# Antibody Fv variants against a Micromonospora GntR-family regulatory protein

The binder covers the end of a helix on this GntR-family regulatory protein, the loop that follows, and adjoining parts of the fold. This surface offers exposed backbone, serines, charged side chains and a hydrophobic patch.

Target sequence: MPRVSDRQRIAQDIRDKISSGEYAPGDKLPSLREMIAQYGVSAEPVRSALLILQAEGLIEGHQGKGTYVTPRPEHR

Starting Fv: VH: QVQLVQSGAEVKKPGASVKVSCKAFGYTFTSDQIHWVRQAPGQGLEWVGWIFMAKGKTRYAQKFQGRVTMTRDTSISTAYMELSRLRSDDTAVYYCARWVKKRSKGLDSWGQGTMVTVSS VL: DIQMTQSPSSVSASVGDRVTIACQASQYISRYLNWYQQRPGKAPQLLIYAASNLHSGVPSRFSGSGSGTDFTLTINSLQPEDFATYYCQQLFGGVLTFGGGTKLEIK

Predicted structure:
Amino acid sequence: MPRVSDRQRIAQDIRDKISSGEYAPGDKLPSLREMIAQYGVSAEPVRSALLILQAEGLIEGHQGKGTYVTPRPEHR
Amino acid sequence: QVQLVQSGAEVKKPGASVKVSCKAFGYTFTSDQIHWVRQAPGQGLEWVGWIFMAKGKTRYAQKFQGRVTMTRDTSISTAYMELSRLRSDDTAVYYCARWVKKRSKGLDSWGQGTMVTVSS
Amino acid sequence: DIQMTQSPSSVSASVGDRVTIACQASQYISRYLNWYQQRPGKAPQLLIYAASNLHSGVPSRFSGSGSGTDFTLTINSLQPEDFATYYCQQLFGGVLTFGGGTKLEIK
Repeated sequence: MPRVSDRQRIAQDIRDKISSGEYAPGDKLPSLREMIAQYGVSAEPVRSALLILQAEGLIEGHQGKGTYVTPRPEHR
Repeated sequence: QVQLVQSGAEVKKPGASVKVSCKAFGYTFTSDQIHWVRQAPGQGLEWVGWIFMAKGKTRYAQKFQGRVTMTRDTSISTAYMELSRLRSDDTAVYYCARWVKKRSKGLDSWGQGTMVTVSS
Repeated sequence: DIQMTQSPSSVSASVGDRVTIACQASQYISRYLNWYQQRPGKAPQLLIYAASNLHSGVPSRFSGSGSGTDFTLTINSLQPEDFATYYCQQLFGGVLTFGGGTKLEIK
């Protein structure tokens, strides 16, 4: 079977948690340290996965406060 | 491979409750959600809610808040949906479906449906 | 809740035709959009997930596209077994909403 990189595996796991509602719009994601422990990897694959998810518009960083699932717009 | 088998059809009077079961065969459920979706005769699909089978966490569509309760018994791989204070517009086929979290595939396996008829 | 607007509500077509069905979300949902096929008297079946990925066993004449709010399902060469009702469904953030359905009829 083709290998899936750690960053791809982590990004997909977080996408799956967003779709299932385990991470709801506006929720705070686990910290970088918590994700490193959870996924059993170094920091770099986690950071790379978070950059991918941010580029996809699924999460956003709040400086000094952590990373959050993109909240729903109030009106659409 | 995966099969969801639902309890039989129900006929109820307005004001009563109904409890529909959904038993999984072909794999032991631990980490998936079971969703409930209904379809009134000649109408489209309407999501009712889900239960996370491992921990029992639930989420309900706003329309059903206060009238629906979803439970499960993991020892027999069975999910339940109970709808109370029934009215005639609750007449529908109620489906259970397995949510596949991996790759966000969604509802890949569906039960056969349970017809619930509410009539006076 | 996120509303899903599906159009057309019905379409008549012949075997071999190309059919396009549209689905619009009231809010940004990224690629969290699935398509289901329902034949009369049967439970729905997953057709496409994550906007464009074919579910196992789905013929390549089916394709899905879109991201954000606007999505389409295309059937390139209709076969007799494709006459069914099609539903889009959003799954952003753990609350699911179906479109109203598109009934695809022979003729």

All structures and outcomes here are predictions, with no measurements behind them. Binder residues are marked VH or VL and numbered sequentially along each chain, not by an antibody scheme. Each variant is made from, and compared with, the parent: the best design so far.

## 1. VH W50N + VL L91R

The VH W50N + VL L91R form is predicted to grip the target less tightly. In the parent, VH W50 grazes target S20 and VL L91 grazes target S19. The variant has no reliable modelled placement. Lost aromatic bulk or a crowded new charge could be responsible, and neither replacement is kept.

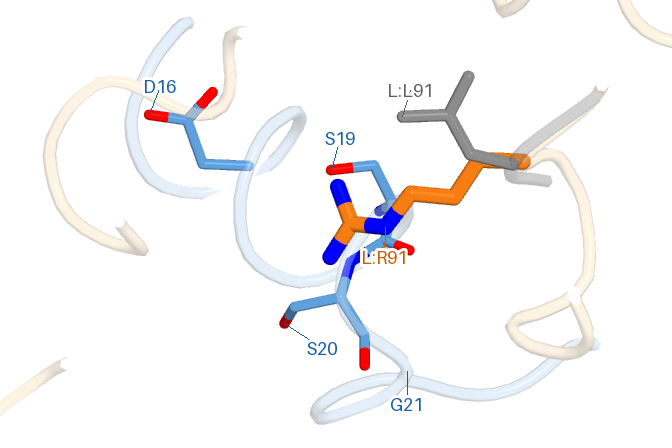
VL L91R laid onto the parent's pose, with the old side chain gray, the new one orange, and target D16, S19, S20 and G21 blue. Dashes in these pictures mark polar contacts in a single prediction; only those that persist from model to model count as bonds in the text.

## 2. VH R103H + VH S104N

Given VH R103H + VH S104N, the model expects diminished binding. Both original residues hydrogen-bond to target D16 through their backbones, and the VH S104 hydroxyl bonds to target D16 and S19. Asparagine may be too long for that arrangement, though the variant's contacts are uncertain. The parent stays.

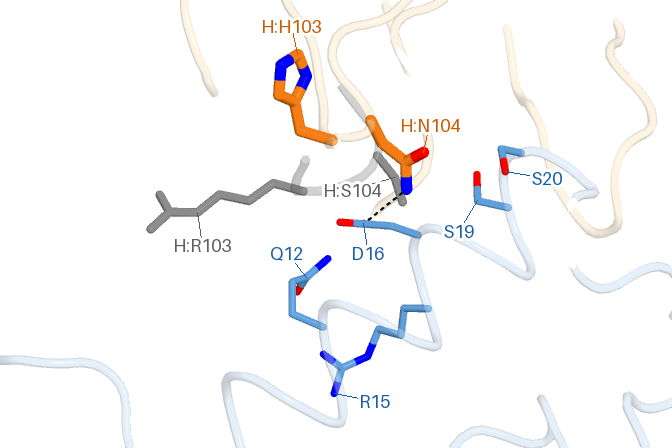
VH R103H + VH S104N with target Q12, R15, D16, S19 and S20.

## 3. VL S30G + VL L91M

The binder is changed by VL S30G + VL L91M, with no net effect on predicted binding. VL G30 gives up faint contact with target E56 and L58. VL M91 rests against target S20, and its backbone and that of VL G93 gain hydrogen bonds to target S19.

Losses elsewhere appear to offset this: VH W99 leaves target S19, while VL Y28 and VL Y32 lose their bonds to the backbone of target E56 and R15, respectively. The pair is not carried forward.

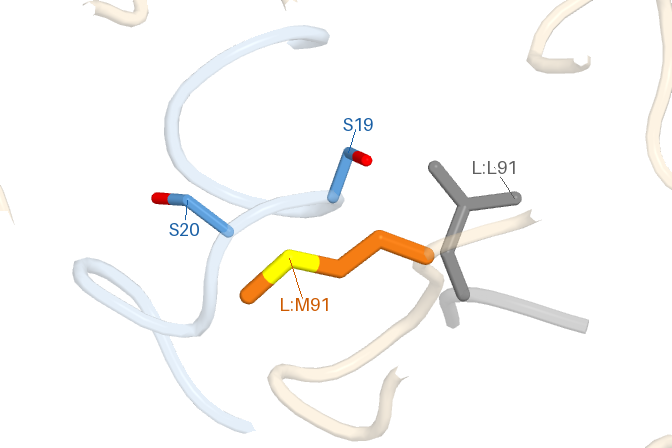
VL L91M with target S19 and S20.

## 4. VH Q33L + VH W99Q

The VH Q33L + VH W99Q form has a looser predicted grip. In the parent, VH Q33 hydrogen-bonds to the backbone of target S20, and VH W99 covers target S19 and S20. The variant cannot be placed with confidence, but leucine's side chain cannot form that bond and glutamine lacks a broad ring. Both are dropped.

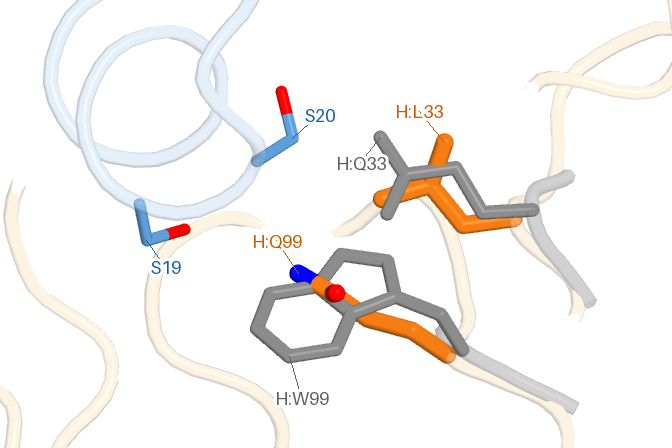
VH Q33L + VH W99Q laid onto the parent's pose, with target S19 and S20.

## 5. VH W99V + VH S104N

With VH W99V + VH S104N, binding is expected to weaken. The pair removes the ring over target S19 and S20 and the hydroxyl that bonds to target D16 and S19. No dependable structure shows what takes their place, so either loss may matter. The parent is retained.

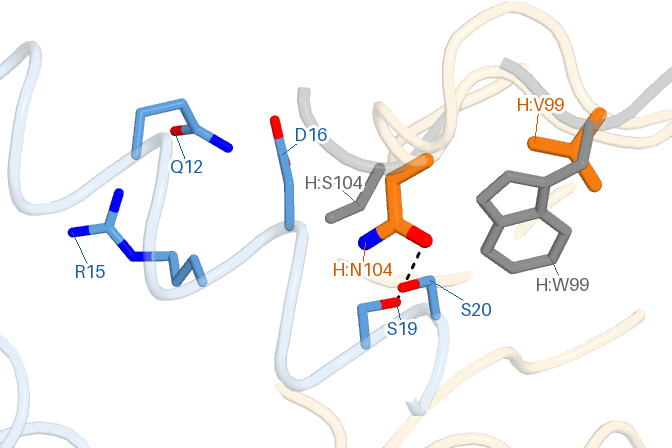
VH W99V + VH S104N with target Q12, R15, D16, S19 and S20.

## 6. VH K101R + VH S104R

The replacements are VH K101R + VH S104R, and predicted binding is impaired. The parent's VH K101 lies along target D16 and S20 and forms a salt bridge with target E22. Arginine preserves that charge, but at VH 104 it is much bulkier than serine. Crowding is plausible, although the variant's position is unresolved. Neither is kept.

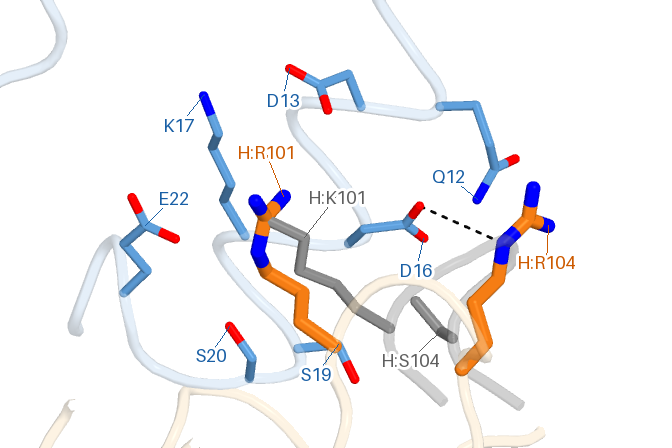
VH K101R + VH S104R with target residues including D16, S19, S20 and E22.

## 7. VH R103G + VL Y32F

The VH R103G + VL Y32F form grips the target more tightly in the model. VH G103 keeps the backbone bond to target D16, which needs no side chain. VL F32 loses tyrosine's bond to the backbone of target R15 and packs against that residue instead, still touching target I18, S19 and L58.

VH K101 also gains contact with target K17, and VL Y28 with target E56. A plain ring may suit this partly hydrophobic patch, but either replacement could supply the benefit. This variant becomes the parent.

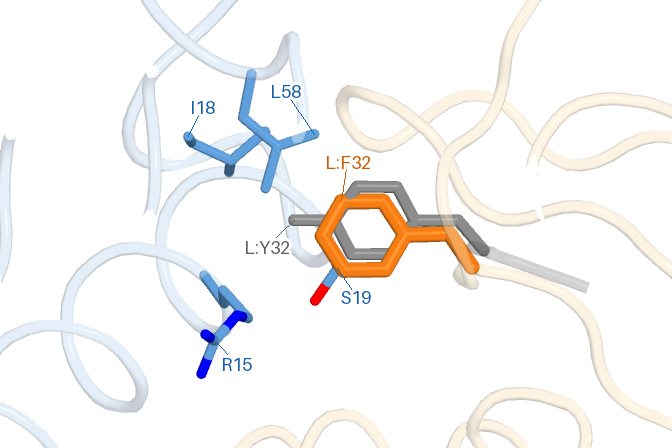
VL Y32F with target R15, I18, S19 and L58.

## 8. VL L91Q

Given VL L91Q, the model expects improved binding. Leucine's packing against target S19 gives way to a hydrogen bond from the VL Q91 backbone, and VH F52 meets target E22. Meanwhile, VH S104 loses its bond to target S19, and packing lapses between VH K101 and target S20 and between VL Y28 and target E56.

Glutamine may suit these polar surroundings, though the mixed contacts do not fully explain the gain. VL Q91 is carried forward.

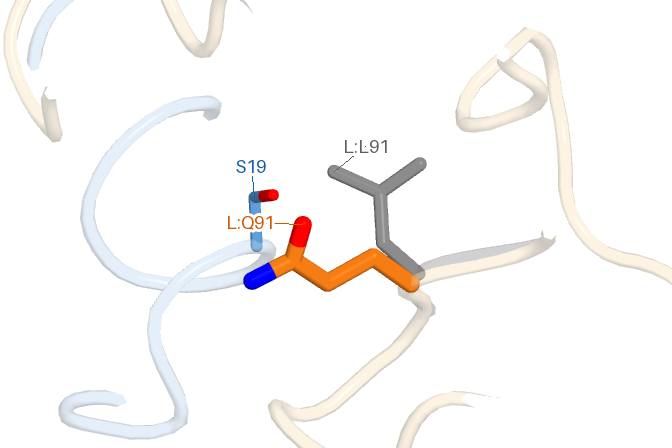
VL L91Q with target S19.

## 9. VH W99F + VL I29V

The binder takes VH W99F + VL I29V, and predicted binding is enhanced. The smaller VH F99 ring holds target S20 but releases target S19. Neither residue at VL 29 makes lasting target contact. VH K101 returns to target S20, while VH F52 leaves target E22 and VL Q91 loses its bond to target S19. These contacts offer no clear explanation. Both replacements join the parent.

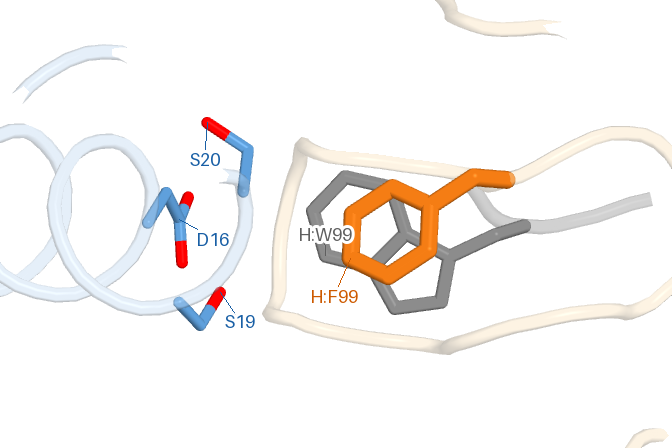
VH W99F with target D16, S19 and S20.

## 10. VL G94S

The VL G94S form is predicted to grip far less tightly. VL G94 makes a backbone-to-backbone hydrogen bond with target S19, whereas serine loses it and only brushes target G21, A24 and P25. The close approach probably depends on glycine's small size or backbone freedom. The parent stays.

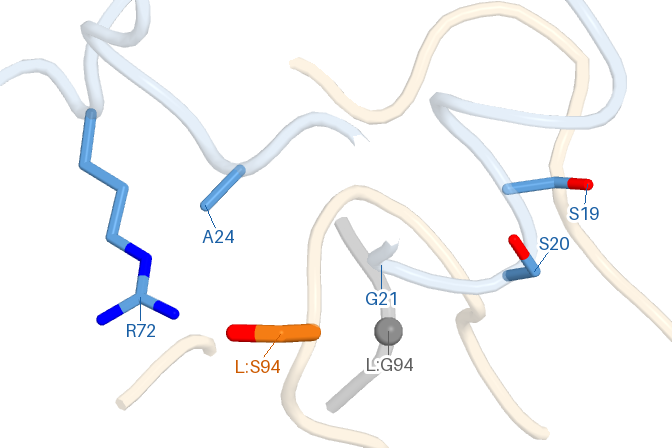
VL G94S with target S19, S20, G21, A24 and R72.

## 11. VH M53P + VH G103N

With VH M53P + VH G103N, stronger binding is expected. VH 53 has no persistent target contact before or after, and VH N103 keeps glycine's backbone bond to target D16. The contacts do not explain the gain, though either replacement might steady its loop by restricting the backbone. Both are carried forward.

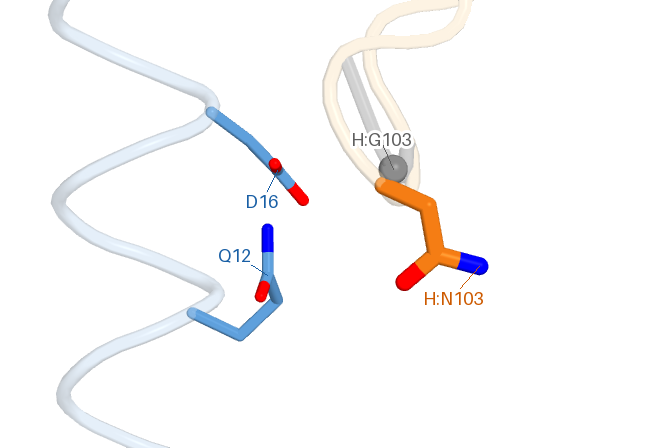
VH G103N with target Q12 and D16.

## 12. VL G94H

The binder is changed by VL G94H, and a large impairment in predicted binding follows. Like serine, histidine forfeits the backbone bond to target S19 and merely skims target G21, A24 and P25. The same result from such different side chains suggests that the position needs glycine, which the parent keeps.

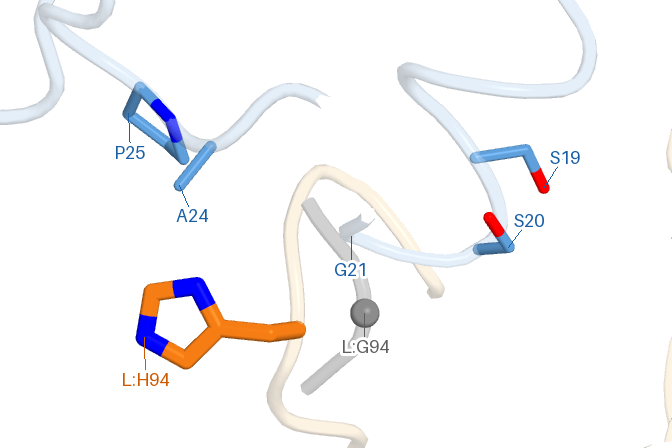
VL G94H with target S19, S20, G21, A24 and P25.

## 13. VL Q91W + VL F92W

The VL Q91W + VL F92W form has a much looser predicted grip. In the parent, VL Q91 lightly touches target I18 and S19, while VL F92 nestles among target I18, P25, L58 and R72. Adjacent tryptophans may overfill this space, but there is no trustworthy pose to confirm it. Both are dropped.

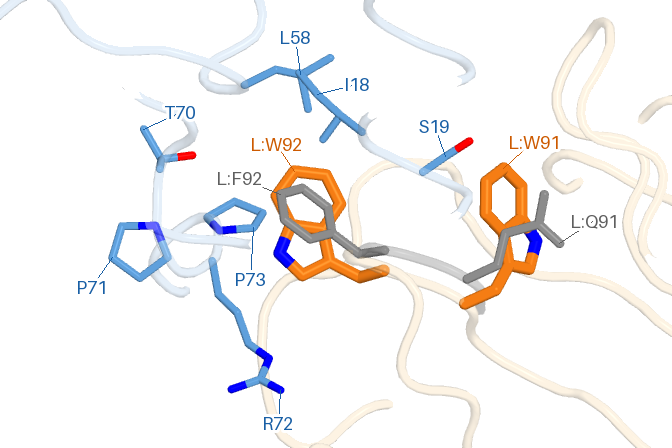
VL Q91W + VL F92W with target residues including I18, S19, L58 and R72.

## 14. VH Q33T + VL S30K

Given VH Q33T + VL S30K, the model expects greatly diminished binding. Threonine may be too short to reproduce the VH Q33 bond to the backbone of target S20. Lysine adds length and charge where VL S30 only grazes target L58. The variant's placement is uncertain and the effects cannot be separated. The parent is unchanged.

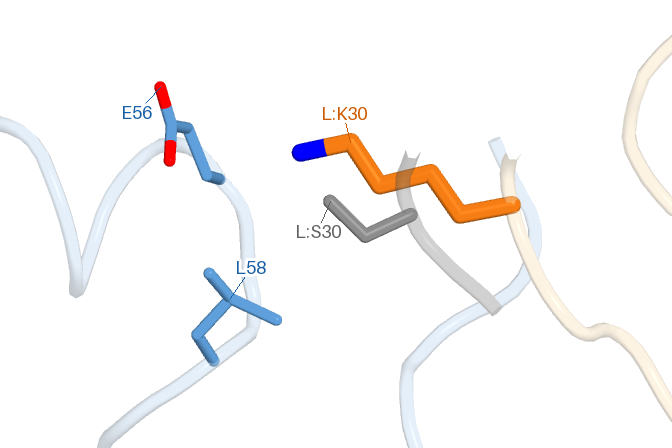
VL S30K with target E56 and L58.

## 15. VH S104Y + VL F32Y

The replacements are VH S104Y + VL F32Y, and predicted binding falls sharply. A bulky ring replaces the serine that bonds to target D16, and a hydroxyl returns to the ring lying on target R15, I18, S19 and L58. The new contacts are unresolved. Tyrosine fits at VL 32 in the starting design, so crowding at VH 104 seems the likelier cause, though it is not isolated. Neither is kept.

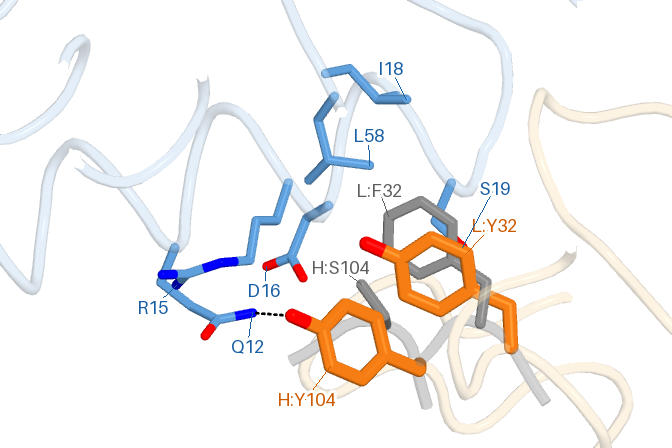
VH S104Y + VL F32Y with target Q12, R15, D16, I18, S19 and L58.

## Overall best design

Variant 11 ranks highest, with predicted binding far better than that of the start. Relative to the start, it carries VH M53P + VH W99F + VH R103N + VL I29V + VL Y32F + VL L91Q.

Final Fv: VH: QVQLVQSGAEVKKPGASVKVSCKAFGYTFTSDQIHWVRQAPGQGLEWVGWIFPAKGKTRYAQKFQGRVTMTRDTSISTAYMELSRLRSDDTAVYYCARFVKKNSKGLDSWGQGTMVTVSS VL: DIQMTQSPSSVSASVGDRVTIACQASQYVSRFLNWYQQRPGKAPQLLIYAASNLHSGVPSRFSGSGSGTDFTLTINSLQPEDFATYYCQQQFGGVLTFGGGTKLEIK

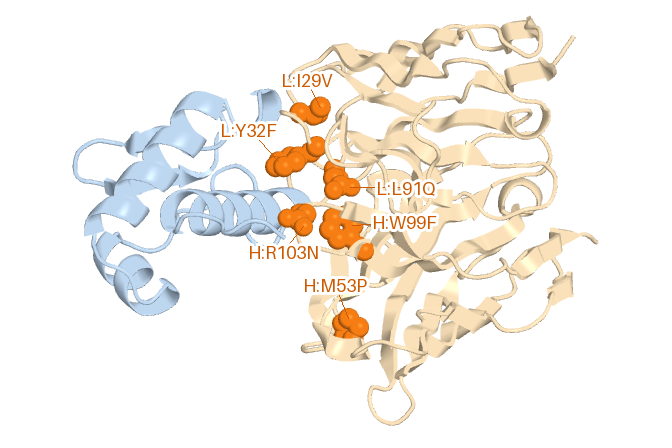
The whole final complex, with the target pale blue, the binder pale orange, and side chains that differ from the start as orange spheres.

## What this target wants from a binder

The predictions favor close backbone contact at the end of the target helix. VL G93 and VL G94 bond to the backbone of target I18 and S19, and glycine at VL 94 is the clearest preference. Beside them, the favored design sets phenylalanines at VL 32 and VL 92 against target I18 and L58, and another at VH 99 against target S20. Glutamine is preferred to leucine at VL 91.

On the polar side, the predictions favor keeping VH Q33 for the backbone of target S20, VH K101 for target E22, and the small VH S104 for target D16. VH 103 bonds through its backbone, whether it is arginine, glycine or asparagine.

They argue against adding a side chain at VL 94. On evidence from paired replacements only, they also disfavor larger residues at VH 104, losing the ring at VH 99 or the amide at VH 33, and tryptophans at both VL 91 and VL 92.